# Side-chain substitutions in a minibinder against a heme iron utilization protein

A surface that mixes charges, histidines and scattered nonpolar side chains poses a difficult chemical problem: a binder must cover the greasy patches without burying polar groups that lack partners. The site considered here, on a heme iron utilization protein from Opitutae, was of this kind. The binder was an 89-residue helical minibinder. All structures were computed, and each verdict reflects a prediction about the interface, not a measured affinity.

Target sequence, possibly a single domain of the protein: MSTPESPLSSQDIARIIGHMNEDHADSVLAYAQHFGRLPEASAAQIVKLDADSLTMNAQIGNDSKTIKVPFGHSLESAHDAHMTMVQMSKAAKRALADKA

Starting binder sequence: SKEKYDALIKLLEKVKEKVPEELAKLVEALIKVVIEAKKNGAKAQFKKVDEYVKIIKEEAKKENLSEEIADAVDGALFLVAMAFEKMSQ

In the starting model, binder helix 4 lay across a largely helical target surface, running from K90 past H19, H24 and H82 to D12 and R15. Helix 1 met the target's N-terminal loop, and helix 3 reached target D23. Each variant was made from, and compared with, the best design up to that point, called the template.

## The middle of helix 4 and its neighboring helices

The variant carrying K4Y and D74N was predicted to bind worse than the starting design. Binder K4 had rested against target T3, while D74 had formed hydrogen bonds with target H19, H24 and H82. The variant could not be placed reliably on the target. Asparagine keeps the shape of aspartate but loses the charge and trades an acceptor for a donor, which may have disturbed those bonds, although the tyrosine could also have been responsible.

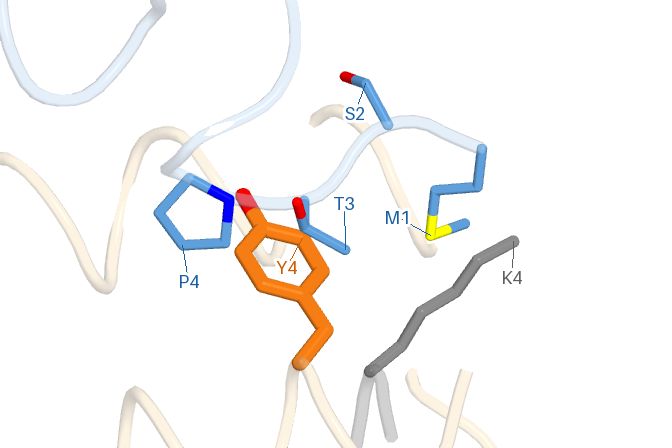
K4Y beside target M1, S2, T3 and P4, with the old side chain in gray, the new one in orange and target residues in blue. In every panel, a dashed line is a polar contact in that particular model; only those that persist from model to model count as bonds in the text.

F78A, made alone, also ranked lower. The binder's phenyl ring had lain against target R15, I16 and H19, and with alanine no dependable binding mode emerged. A methyl group was probably too small to cover that surface.

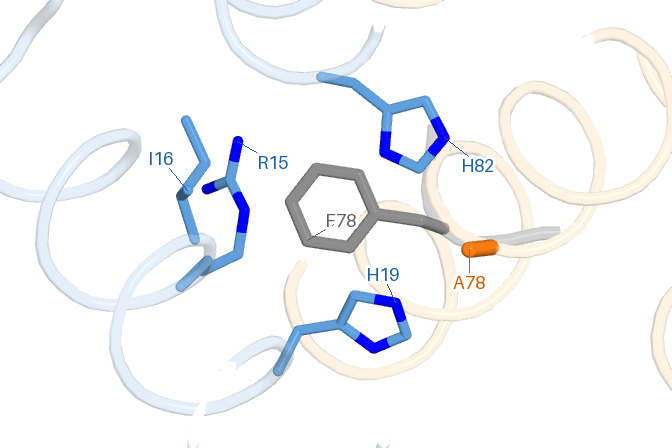
F78A with target R15, I16, H19 and H82.

I55L, in helix 3, left the ranking essentially unchanged. Neither isomer made lasting contact with the target. Binder D74 stopped packing against target H24, without evident cost, and the template was retained.

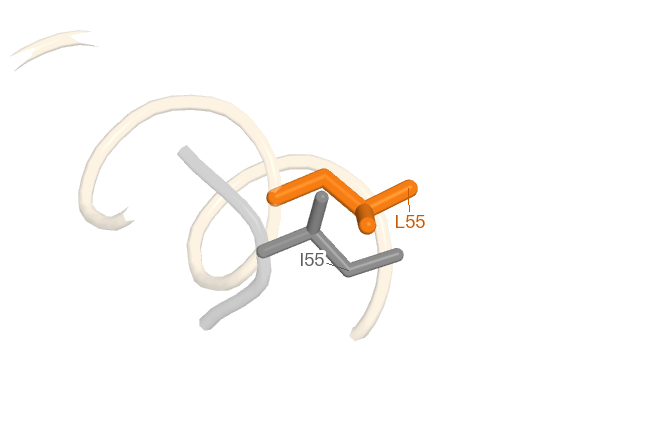
I55L, with no target residue near enough to be drawn.

Combining F78Y with E85K gave a poorer predicted binder, with no clear placement on the target. Tyrosine added a hydroxyl to the ring that had covered target R15, I16 and H19. Lysine put a positive charge where binder E85 had formed a salt bridge with R15. Either an unsatisfied hydroxyl or charge repulsion could have accounted for the decline.

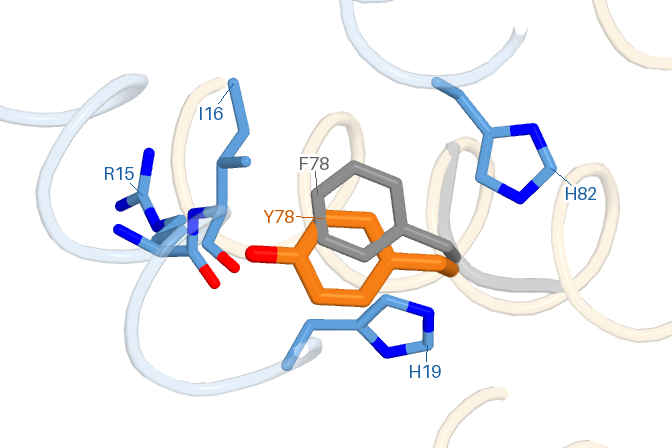
F78Y with target R15, I16, H19 and H82, the variant being superimposed on the earlier design's pose.

## The flanks of helix 4

With E68D and D71N, the design was predicted to bind better. Previously, binder D71 had both packed against target V86 and paired with target K90, while E68 had no persistent partner. Afterward, N71 kept the V86 contact and D68 took over the salt bridge. This division of labor may have helped by placing a neutral amide beside the nonpolar valine while still satisfying the lysine. The contributions were not separated, and both substitutions entered the template.

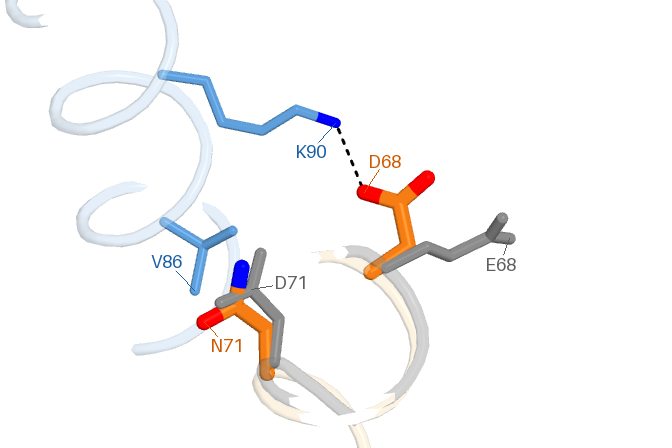
D71N and E68D beside target V86 and K90.

L11H together with M82R was far less likely to bind, by the model, and yielded no trustworthy complex. Binder L11, in helix 1, had made no stable target contact, whereas M82 had packed against target D12 and R15. Arginine might have paired with D12, but it also brought a bulky cation next to R15. Replacing leucine with the more polar histidine could separately have weakened the binder's own packing.

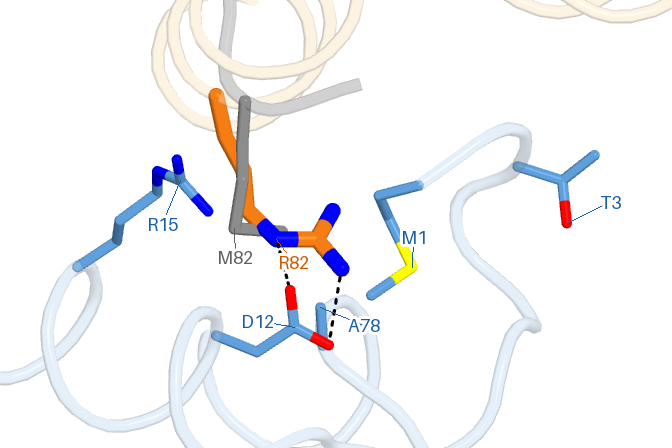
M82R among target M1, T3, D12, R15 and A78.

The K57P and F78L variant likewise ranked much lower, and its position on the target was uncertain. Proline removed the lysine that had formed a salt bridge with target D23, and it lacks the backbone NH needed for regular helical hydrogen bonding. Leucine offered a shorter, branched surface to target R15, I16 and H19. Given the possible distortion of helix 3, the result said little about leucine itself.

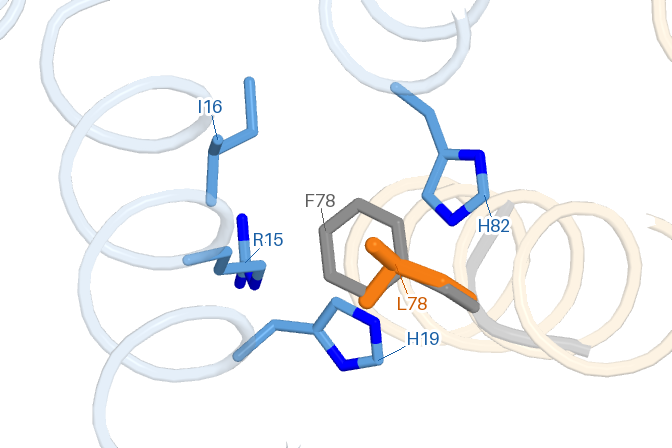
F78L with target R15, I16, H19 and H82, shown by overlaying the variant on the earlier design's pose.

N71S with E85F was predicted to be harmful. Binder N71 had touched target V86, and E85 had both packed against and paired with target R15. No convincing pose remained from which to read new contacts. Serine offered less surface to the valine and phenylalanine could not form a salt bridge, so either flank may have suffered.

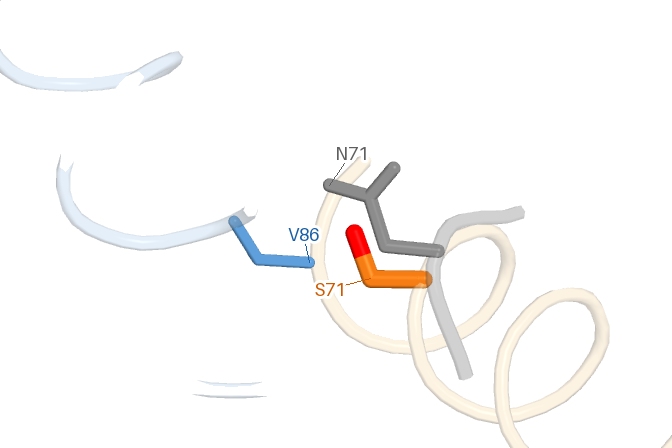
N71S next to target V86.

## The histidine cluster

D74T and G75Y together produced a far poorer predicted binder that the model could not position with confidence. Binder D74 had hydrogen-bonded to the target histidines, despite lying near the like-charged target D23, and G75 had only grazed target H82. Threonine probably could not reproduce the carboxylate's bonds, and tyrosine may have crowded a spot where the helix passed close to the target.

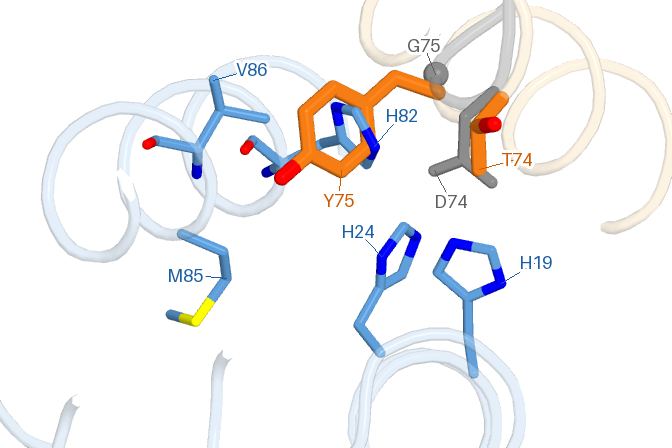
G75Y and D74T near target H19, H24, H82, M85 and V86, with the variant laid over the earlier design's pose.

On its own, D74F was predicted to bind much worse, again without a well-defined complex. Phenylalanine removed any repulsion from target D23, but its large ring could not replace the hydrogen bonds to target H19, H24 and H82. This isolated substitution suggested that the cluster favored a compact acceptor, consistent with the earlier asparagine and threonine variants.

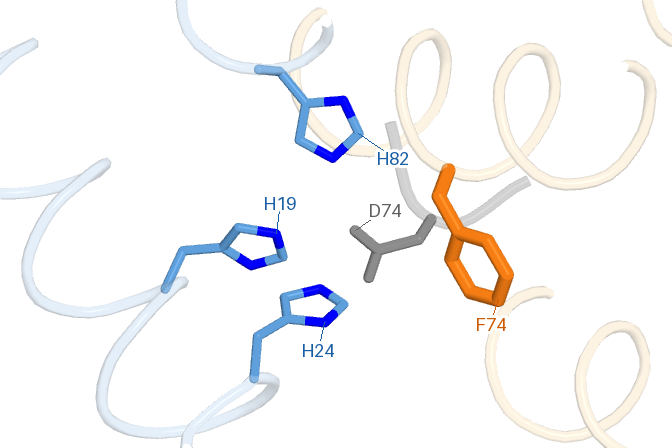
D74F facing target H19, H24 and H82.

## The surface around target R15

The conservative pair E67Q and E85D ranked lower. Binder E67 had only brushed target K90, and glutamine made no regular contact. D85 kept the salt bridge with target R15 but lost the packing that the longer glutamate had provided. The shorter reach, or the loss of negative charge near K90, may have mattered; preserving the R15 ion pair was not enough.

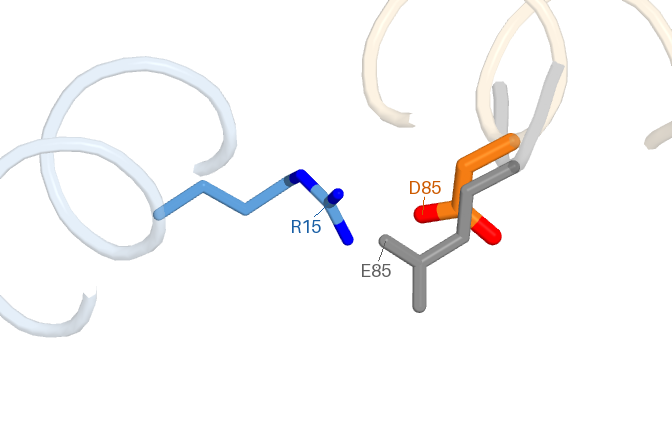
E85D beside target R15.

N71A combined with F78Q was predicted to be very harmful, and no credible arrangement of the two proteins was found. Alanine shortened the side chain that had met target V86. Glutamine placed a polar amide where the ring had covered target R15, I16 and H19, and burying that amide against isoleucine would plausibly have been costly. Neither effect was isolated.

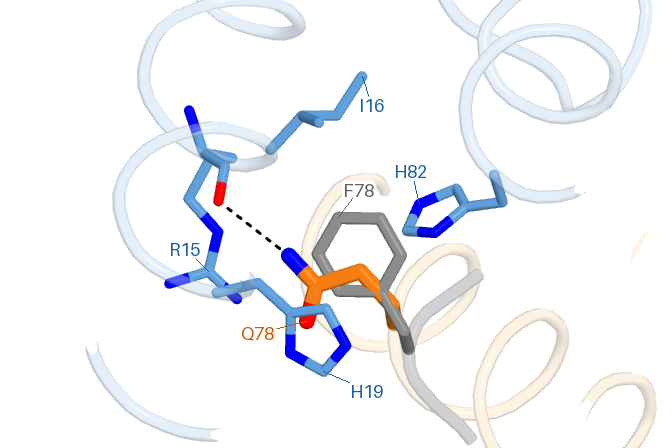
F78Q with target R15, I16, H19 and H82.

F78M with E85Y ranked about level with the template, which was kept. Binder M78 retained target I16 and H19, and contacted H82 instead of R15. Y85 gave up the R15 salt bridge and packed against target Q11, while binder M82 gained contact with I16. A long, flexible, nonpolar side chain thus appeared able to stand in for the ring, at least in this combination. The salt bridge was also dispensable here, so its loss alone need not have explained the earlier results with lysine and phenylalanine at position 85.

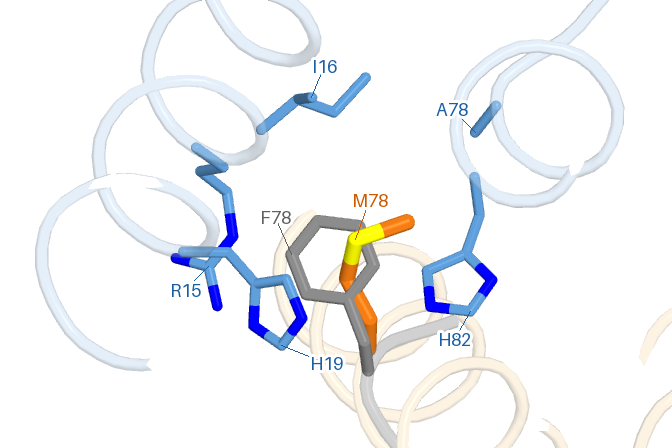
F78M surrounded by target R15, I16, H19, A78 and H82.

The variant with V15A and M82L was predicted to bind far better. Binder position 15, in helix 1, had no sustained target contact with either side chain. L82 packed against target D12 and R15, as methionine had, and binder L79 gained a contact with target P4. Leucine has fewer rotatable bonds than methionine and may have fitted at a lower entropic cost, while alanine may have let the binder's helices settle differently. The small change in contacts did not account for so large a gain. Both substitutions were carried forward, with neither credited individually.

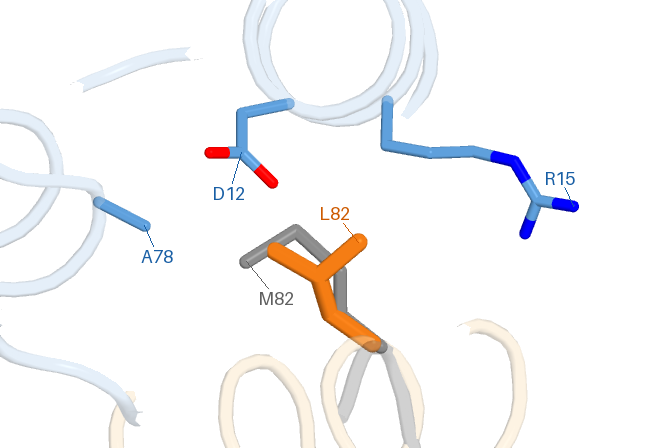
M82L against target D12, R15 and A78.

## Helices 1 and 2 and the target's N-terminal loop

V27I was predicted to be harmless but brought no gain, and it was not adopted. This helix 2 position did not engage the target before or after, and the binder apparently accommodated the extra carbon.

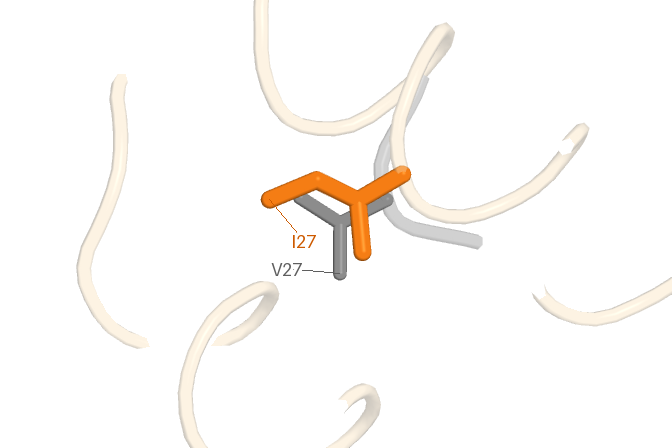
V27I, with no target residue within drawing range.

K4V gave a better predicted binder and became the new template. Like the lysine it replaced, binder V4 packed against target M1 and T3, so the identity of the partners did not explain the improvement. A compact, uncharged side chain may have suited the methionine and the threonine's methyl group better than a long, charged one.

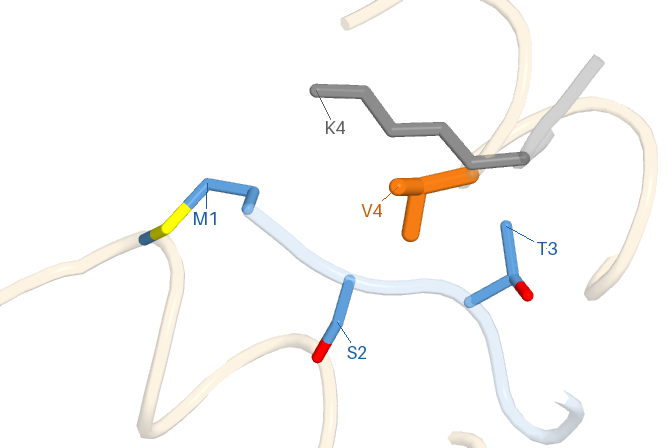
K4V beside target M1, S2 and T3.

K14E made no appreciable difference to predicted binding, and the template stood. Neither residue at this helix 1 position held any contact with the target, which probably explained why a full charge reversal was tolerated.

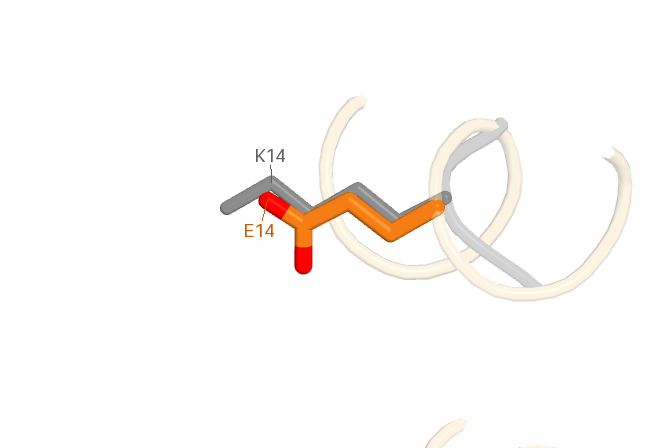
K14E, with no target residue close enough to appear.

V4K together with E21G ranked lower and was not kept. The restored binder lysine touched target M1 and S2, whereas valine had touched M1 and T3. Position 21, in helix 2, made no stable target contact in either form. The result agreed with the earlier preference for valine, although glycine may also have destabilized its helix.

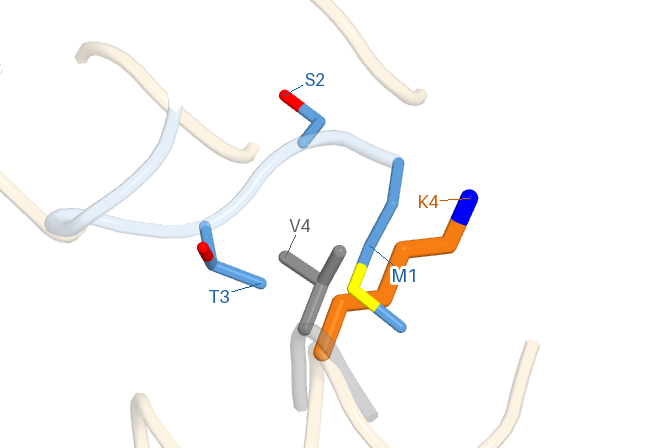
V4K beside target M1, S2 and T3.

## The resulting interface

The best design overall carried K4V, V15A, E68D, D71N and M82L. It ranked far higher than the starting design, and its interface was predicted with confidence.

Final binder sequence: SKEVYDALIKLLEKAKEKVPEELAKLVEALIKVVIEAKKNGAKAQFKKVDEYVKIIKEEAKKENLSEDIANAVDGALFLVALAFEKMSQ

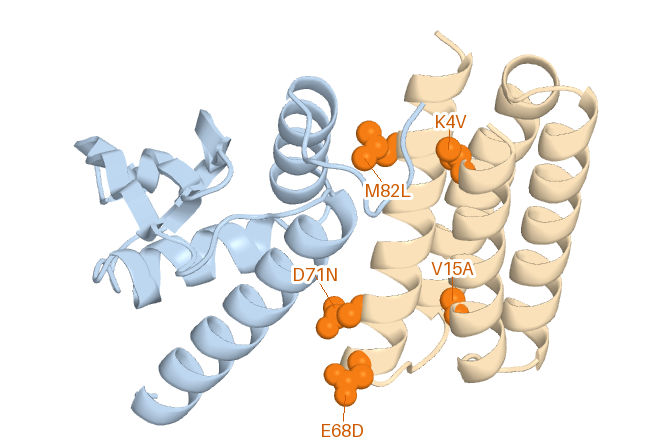
The whole final complex, with the target in pale blue, the binder in pale orange and side chains that differ from the start as orange spheres.

The predictions favored an interface centered on binder helix 4, with aspartate at position 74 bonding to target H19, H24 and H82, and a large nonpolar side chain at 78 covering target I16 and H19. Phenylalanine served there, as did methionine when accompanied by Y85. On one flank, the preferred combination was neutral N71 against target V86 and acidic D68 paired with target K90. On the other, it was L82, introduced with A15, against target D12 and R15, with binder E85 reaching R15.

The target's N-terminal loop favored compact, nonpolar V4 over lysine, and also met binder L8, L11, L79 and M87. Salt bridges from binder K57 to target D23 and from binder K86 to target D12 bordered the site, though their individual value was not established.

The clearest changes to avoid, according to the predictions, were a bulky hydrophobe at binder position 74 and truncation at 78. Polar groups at 78, bulk at 75, positive charge facing target R15, and proline or glycine introduced into helices also warranted caution, although each was seen only alongside another substitution.